Q: What surface of the target does the binder cover?

A: The antibody Fv is modelled against a mostly helical patch, with a short adjoining loop, on a co-chaperone DjlA N-terminal domain-containing protein from Alteromonadaceae. All structures and binding effects here are computed, not measured.

Q: The target sequence is: MKFDLFLKSMDMGHCHDQKQREALFDLVLFLIVADGVITEQESEFMHKWLDTIEWNADLSKEEYYTTTLIKCYAAIKTDTVEDYLTHRAKLLIDEDMKQQAMQLVRDVAIADDELDAAEQQAIDLLSELLEK

The starting heavy and light chains are: VH: EVQLQESGPSLVKPSQTLSLTCSVTGDFRRILFWSWIRKFPGNKLEYMGYIVLFGGTVYHPSLKSRISITRDTSKNQYYLQLNSVTTEDTATYYCASFEVDVWGAGTTVTVSS VL: DIVLTQSPATLSVTPGDSVSLSCRASQSVEKFIHWYQQKSHESPRLLIKYASTRQSGIPSRFSGSGSGTDFTLSINSVETEDFGMYFCQQLDSVPFTFGGGTKLEIK

Folding the sequences together gives this model.
Amino acid sequence: MKFDLFLKSMDMGHCHDQKQREALFDLVLFLIVADGVITEQESEFMHKWLDTIEWNADLSKEEYYTTTLIKCYAAIKTDTVEDYLTHRAKLLIDEDMKQQAMQLVRDVAIADDELDAAEQQAIDLLSELLEK
Amino acid sequence: EVQLQESGPSLVKPSQTLSLTCSVTGDFRRILFWSWIRKFPGNKLEYMGYIVLFGGTVYHPSLKSRISITRDTSKNQYYLQLNSVTTEDTATYYCASFEVDVWGAGTTVTVSS
Amino acid sequence: DIVLTQSPATLSVTPGDSVSLSCRASQSVEKFIHWYQQKSHESPRLLIKYASTRQSGIPSRFSGSGSGTDFTLSINSVETEDFGMYFCQQLDSVPFTFGGGTKLEIK
């Protein structure tokens, strides 16, 4: 996974809606763990990115990160990925946020030479959902 | 296949620190969340907290001031420390990973003078 | 903390009966509920994950349903090995709290 590409494509500072910032973070985290595992490098990237996000929620950033990981794995283990991704994508109501999510999807598709079937299916679904 | 086994003292005096070890056999890298759970007399379960592989810890708010969960991946071990115990900490302690739905056998700890 | 209220506290039945155990959350936990069985002197055993998905190796007489705040574990035609404690756990929000349990016992 090419983490510097994600960092360059993400600018969360202009969006003040906490729900939309959470939704975008959730989608990125899902793409990173879509094959059911997370590496130390991927975890470091997600924490670094989370540190750049303006955060106004009751949960700490670490609590949000770990509960979101659990929910991502839950969707995979119960074969409810489409429902999970659809729910998170619908929270992105600002057009600028949708475009950032679409750019993320394109960047992941280009940067990861070792996409497995689960990652490709998630990318295809998100592309369809965000084009609406 | 992953197996978990708790070890540590069965009796601890009040005000002391309870220290338990969870030993893991099998491929621990498939397990992302390592939890400590305890069962009080009367069948009440309490989720104490967890540590994430390559990540931090999350603790039950009532325990934050006196709990520590740590790991040593070179030994495939996870640890619980609970400081300043009282008789109310008497319980059976389990380590568990709910990702693969594995629980240890449990270890009963009595806090008594 | 999210409170899970299980009812009834004790359920006395004859083998062959069908039963339903209730778990109610103090706020929505979507489908993030697990159900466990714990027999005497044993560790908890996962029966149902994420409200309705039966864990591998669990007999088909066990099923789960519900979403949001109201959840049910159903056991069709209870067998003698089914007696013991049943717990629900929510995994929506930390801390991942447990219900108080339902004891399933022989009548």

How are residues named?

A: Numbering is sequential along each chain. Binder residues are labelled heavy or light, and the rest belong to the target.

Q: What's the likely effect of light F32D?

A: Likely a loss in binding. A negative charge replaces an aromatic ring, but neither design is placed reliably enough for contacts to explain the loss.

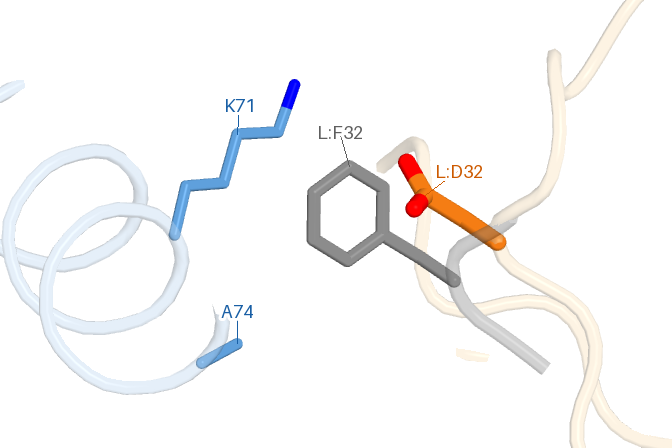
Light F32D is shown near target K71 and A74, with the old side chain gray, the new one orange and target residues blue. The close-ups each come from a single predicted structure, whose polar contacts are dashed; the text goes by what most predictions agree on, which may be fewer bonds.

Q: Would the heavy F33S variant bind better or worse than the start?

A: Worse, by prediction. Serine removes a large hydrophobic surface from CDR-H1, though the binding position remains uncertain.

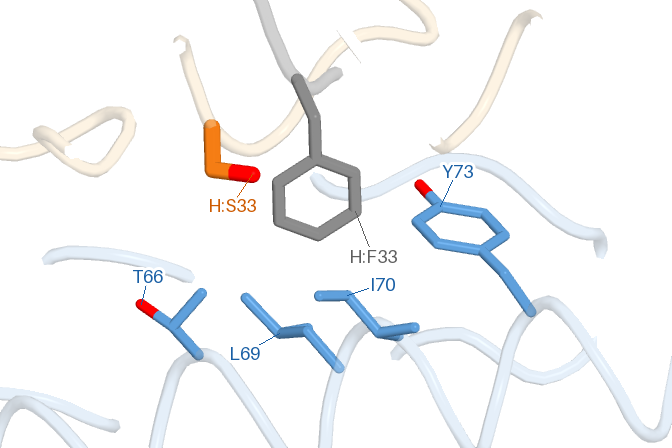
Heavy F33S is shown near target T66, L69, I70 and Y73.

Q: Does light T53I with light V94E outperform the start?

A: No, it is predicted to underperform. There is no dependable placement, and neither replacement can be blamed alone. The start remains the running best.

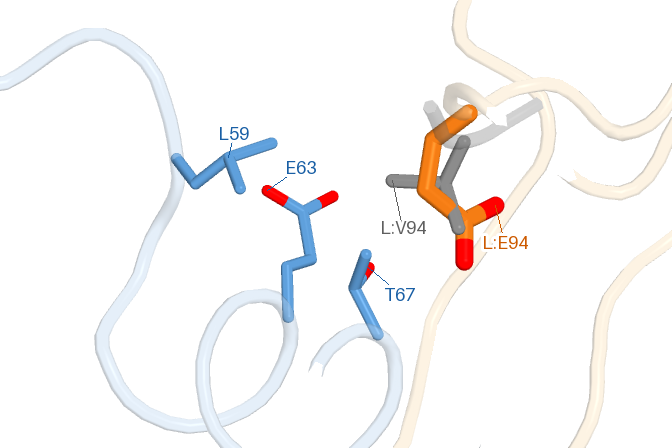
Light V94E is shown near target L59, E63 and T67.

Q: Does the light V94I variant bind more tightly?

A: Yes, more tightly in the model. The binder now settles into a credible position, with this CDR-L3 isoleucine against E63 and T67. Its extra carbon may improve the fit to the helix. This becomes the running best.

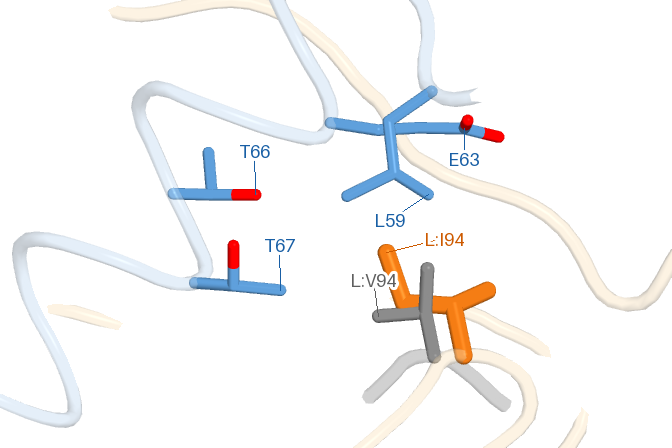
Light V94I is shown near target E63, T66 and T67.

Q: With heavy F33H, does the binder hold on as well as before?

A: No, its predicted hold is far weaker. The phenylalanine lies against T66, L69 and I70, whereas histidine leaves the binder without a reliable position. Since serine also loses, this site probably favors a hydrophobic side chain.

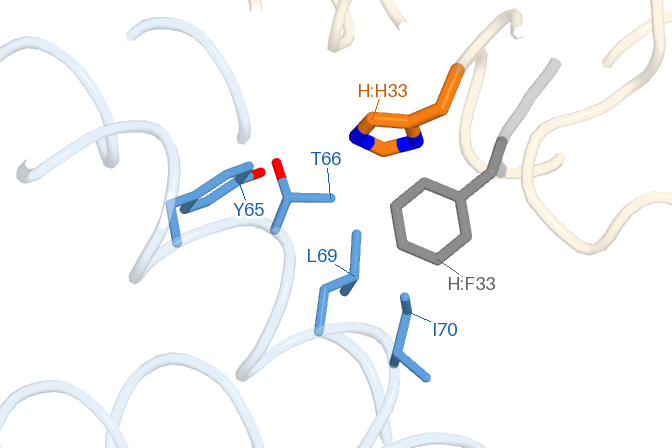
Heavy F33H is shown near target T66, L69 and I70.

Q: Which way do heavy V52L and heavy L53N together shift affinity?

A: Likely upward. In CDR-H2, heavy L52 meets E62 and Y65, where valine meets T66. Heavy N53 hydrogen-bonds to S43, where leucine has no consistent partner. Either could supply the gain, and both join the running best.

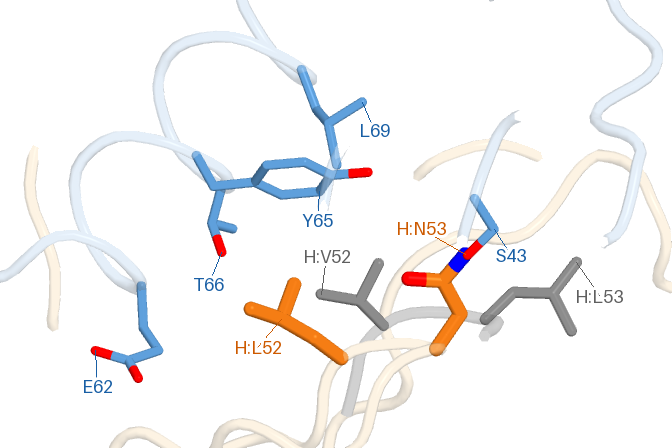
Heavy V52L and heavy L53N are shown near target S43, E62, Y65 and T66.

Q: What should heavy Y50I with light F32V do?

A: Likely nothing much to binding. Heavy Y50's hydrogen bonds to T66 and the E62 backbone disappear, and light F32's packing against I70, K71 and A74 dwindles. Light Y50 also leaves T78. New contacts, heavy F33 with L69 and light F96 with T67, may compensate. Neither replacement is kept.

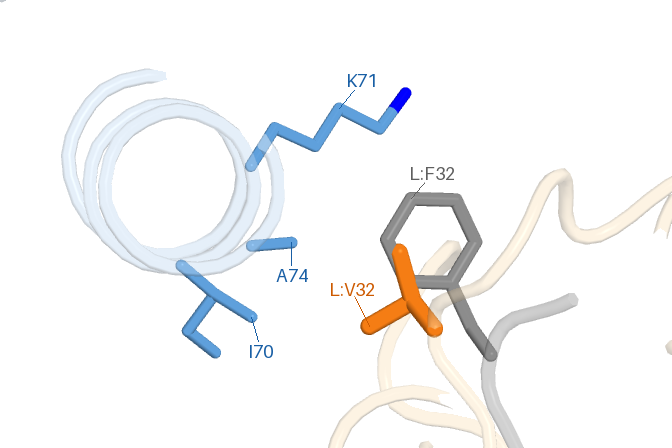
Light F32V is shown near target I70, K71 and A74.

Q: Would heavy R29F with heavy V58N bind better or worse than the running best?

A: Far worse, the model says. Heavy R29 touches V37 and shares a backbone hydrogen bond with I38, while heavy V58 rests against E62 and E63. The variant cannot be placed with confidence, and either replacement could be responsible.

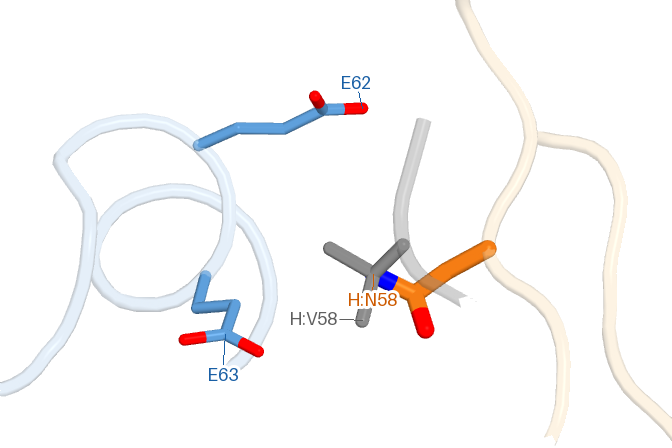
Heavy V58N is shown near target E62 and E63.

Q: Is it fair to say heavy L52I outperforms the running best?

A: No, it is predicted to fall far short. Isoleucine trades E62 and Y65 for T66. Heavy R30 loses G36, heavy V58 loses E62 and heavy E99 loses Y73, although light D92 gains a salt bridge to K71. Like valine, isoleucine branches next to the backbone, which may hinder reaching Y65.

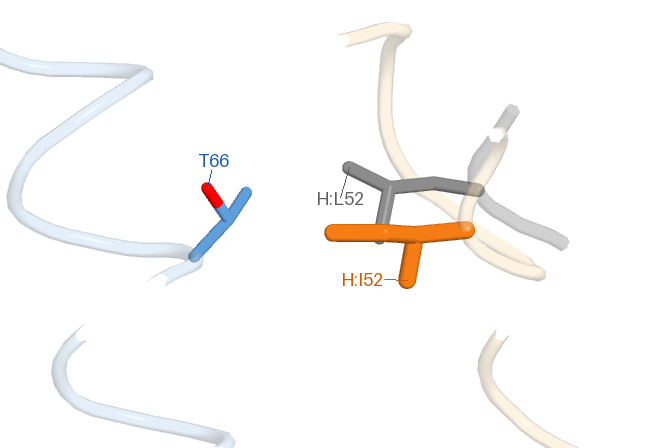
Heavy L52I is shown near target T66, with the old binder laid onto the new pose.

Q: Does light L91M tighten binding?

A: No, computed binding is much looser. Leucine sits against I70, which methionine only grazes. Light F32 also loses I70, heavy R30 loses G36 and heavy V58 loses E62. Heavy L52 gains T66 and light D92 pairs with K71, apparently without making up the difference. Leucine's branched shape may help seat the interface.

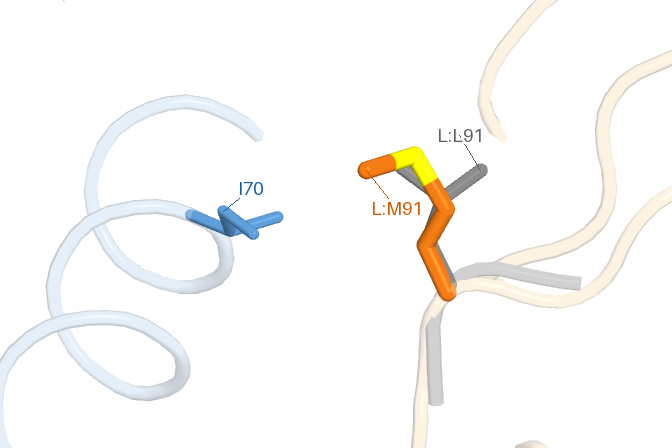
Light L91M is shown near target I70.

Q: Does the heavy E99D variant still hold on as well?

A: No, it is expected to hold far less well. This CDR-H3 glutamate leans on Y73, and with aspartate the binder's placement becomes uncertain. The charge is unchanged, so the shorter side chain may offer too little nonpolar surface.

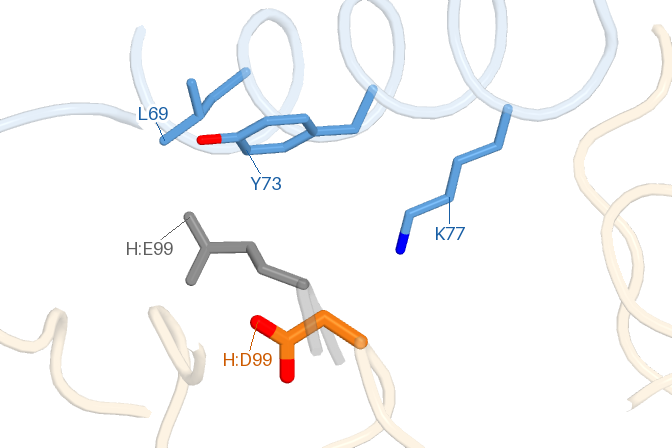
Heavy E99D is shown near target L69, Y73 and K77.

Q: In which direction does heavy E99P move affinity?

A: Upward, by prediction. Proline keeps the Y73 contact, while heavy R30 shifts its packing from G36 to V37. A nonpolar ring plausibly suits the tyrosine and may steady the loop. This variant becomes the running best.

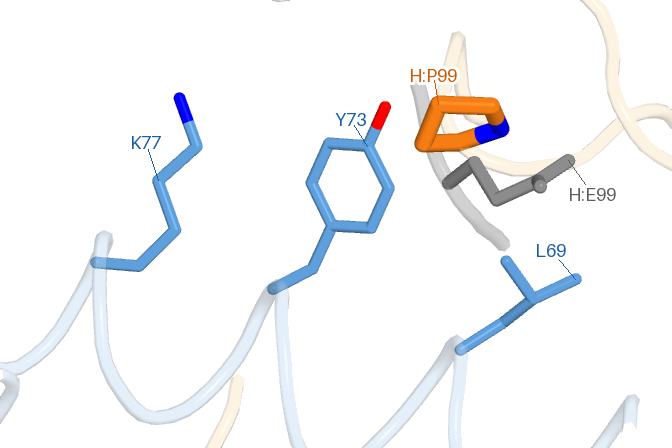
Heavy E99P is shown near target L69, Y73 and K77.

Q: What's the likely effect of heavy L32A?

A: Likely no real change. Leucine contacts I38, L69 and Y73, while alanine only brushes the first two. Heavy F54 loses L50, but heavy R29 regains its backbone hydrogen bond to I38, perhaps offsetting the losses. Leucine stays.

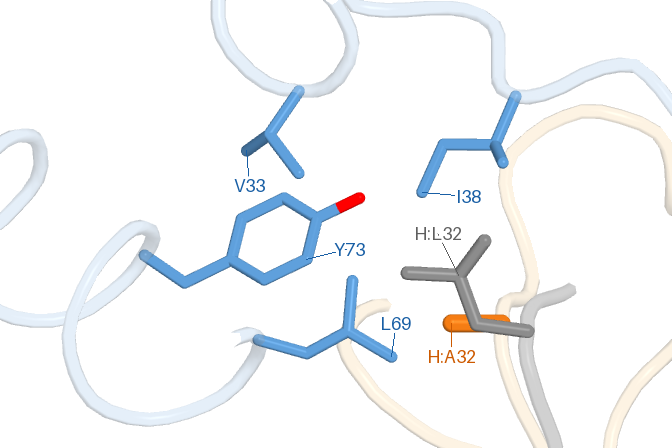
Heavy L32A is shown near target I38, L69 and Y73.

Q: Would heavy F54I bind better or worse?

A: Neither; predicted binding is about the same. Phenylalanine covers H47, L50 and Y65. Isoleucine exchanges L50 for S43 and adds a backbone hydrogen bond to H47. Heavy F33 also gains I70, and heavy N53 hydrogen-bonds to Y65. The trade looks even and is not carried forward.

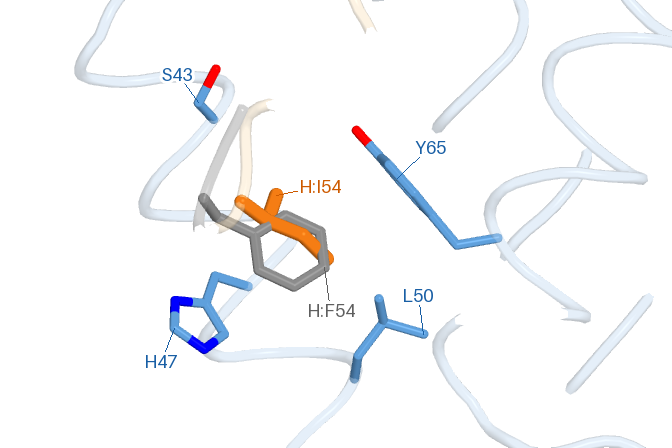
Heavy F54I is shown near target S43, H47, L50 and Y65.

Q: Does light F32L outperform the running best?

A: No, its modelled binding is on par. Leucine retains K71 but gives up I70 and A74, suggesting that this CDR-L1 ring is dispensable. The running best is unchanged.

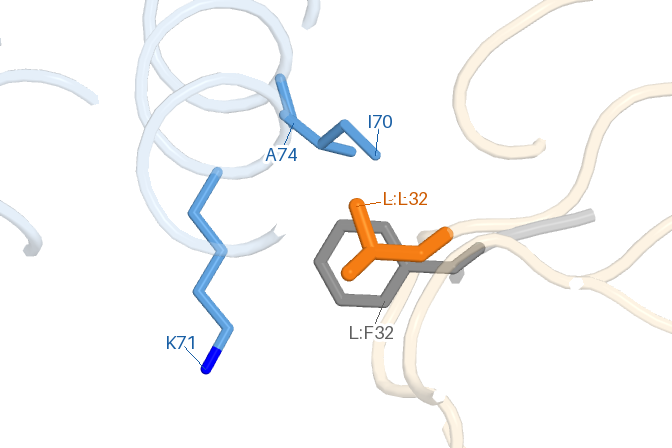
Light F32L is shown near target I70, K71 and A74.

Q: Does the heavy P99A variant bind more tightly?

A: No, less tightly in the prediction. Both residues touch Y73, so the contacts don't explain it. Proline's restraint on the backbone may matter, and proline stays.

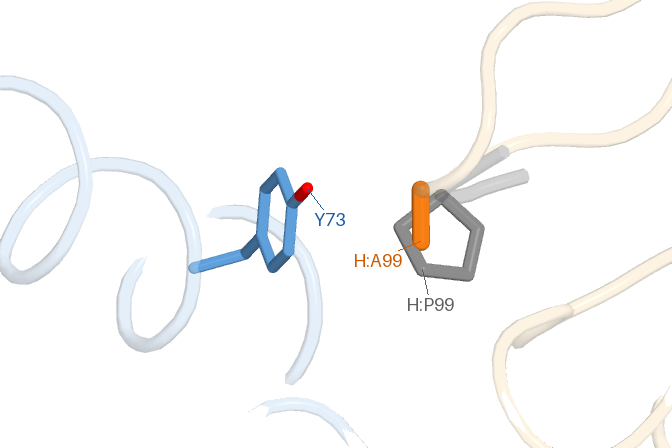
Heavy P99A is shown near target Y73.

Q: Does heavy R29A preserve the binder's hold?

A: Yes, it is expected to hold just as well. Arginine and alanine both merely skim I38. Heavy R30 loses V37 and heavy F54 loses L50 at no apparent cost. The replacement is not adopted.

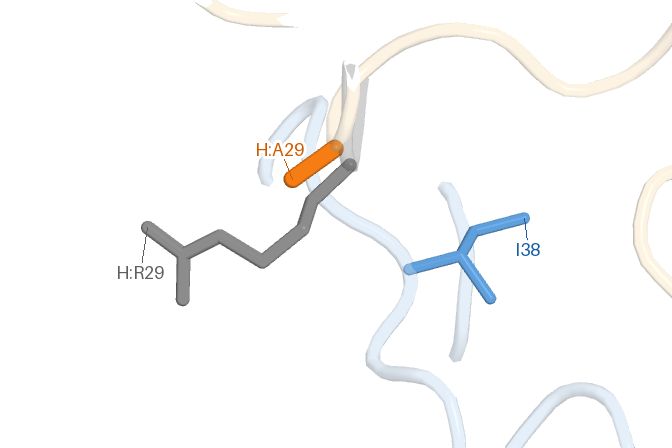
Heavy R29A is shown near target I38.

Q: Which design is best overall?

A: The one carrying light V94I, heavy V52L, heavy L53N and heavy E99P. Its predicted binding is far better than the start's, with moderate confidence in the interface.

Its sequence is: VH: EVQLQESGPSLVKPSQTLSLTCSVTGDFRRILFWSWIRKFPGNKLEYMGYILNFGGTVYHPSLKSRISITRDTSKNQYYLQLNSVTTEDTATYYCASFPVDVWGAGTTVTVSS VL: DIVLTQSPATLSVTPGDSVSLSCRASQSVEKFIHWYQQKSHESPRLLIKYASTRQSGIPSRFSGSGSGTDFTLSINSVETEDFGMYFCQQLDSIPFTFGGGTKLEIK

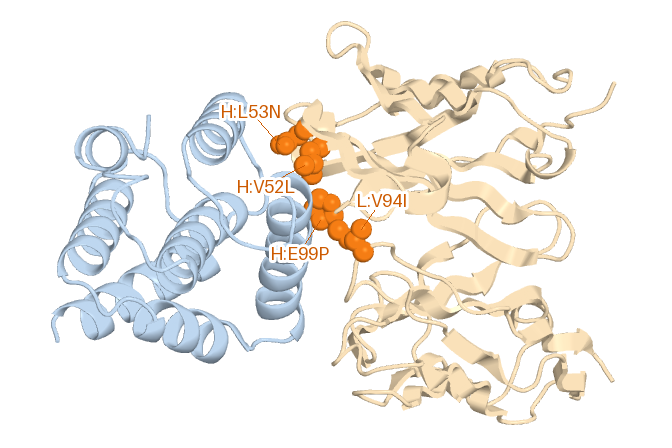
The whole final complex is shown with the target pale blue, the binder pale orange and side chains that differ from the start as orange spheres.

Q: What does this target want from a binder?

A: The predictions favor well-shaped nonpolar side chains along the helical stretch from E62 to Y73. That means phenylalanine at heavy 33, leucine at light 91 against I70, isoleucine at light 94 against E63, and proline at heavy 99 against Y73. They also favor leucine at heavy 52 reaching Y65, together with asparagine at heavy 53 bonding to S43, though the asparagine's own contribution is unknown. Heavy F98, light Y50 and light F96 add contacts, but no variant tests them.

Smaller nonpolar residues appear tolerated at heavy 29, heavy 32, heavy 54 and light 32. The predictions discourage polar residues at heavy 33 and aspartate at light 32 or heavy 99. Even conservative replacements deserve caution, since isoleucine at heavy 52 and methionine at light 91 stay hydrophobic yet lose much of the predicted binding.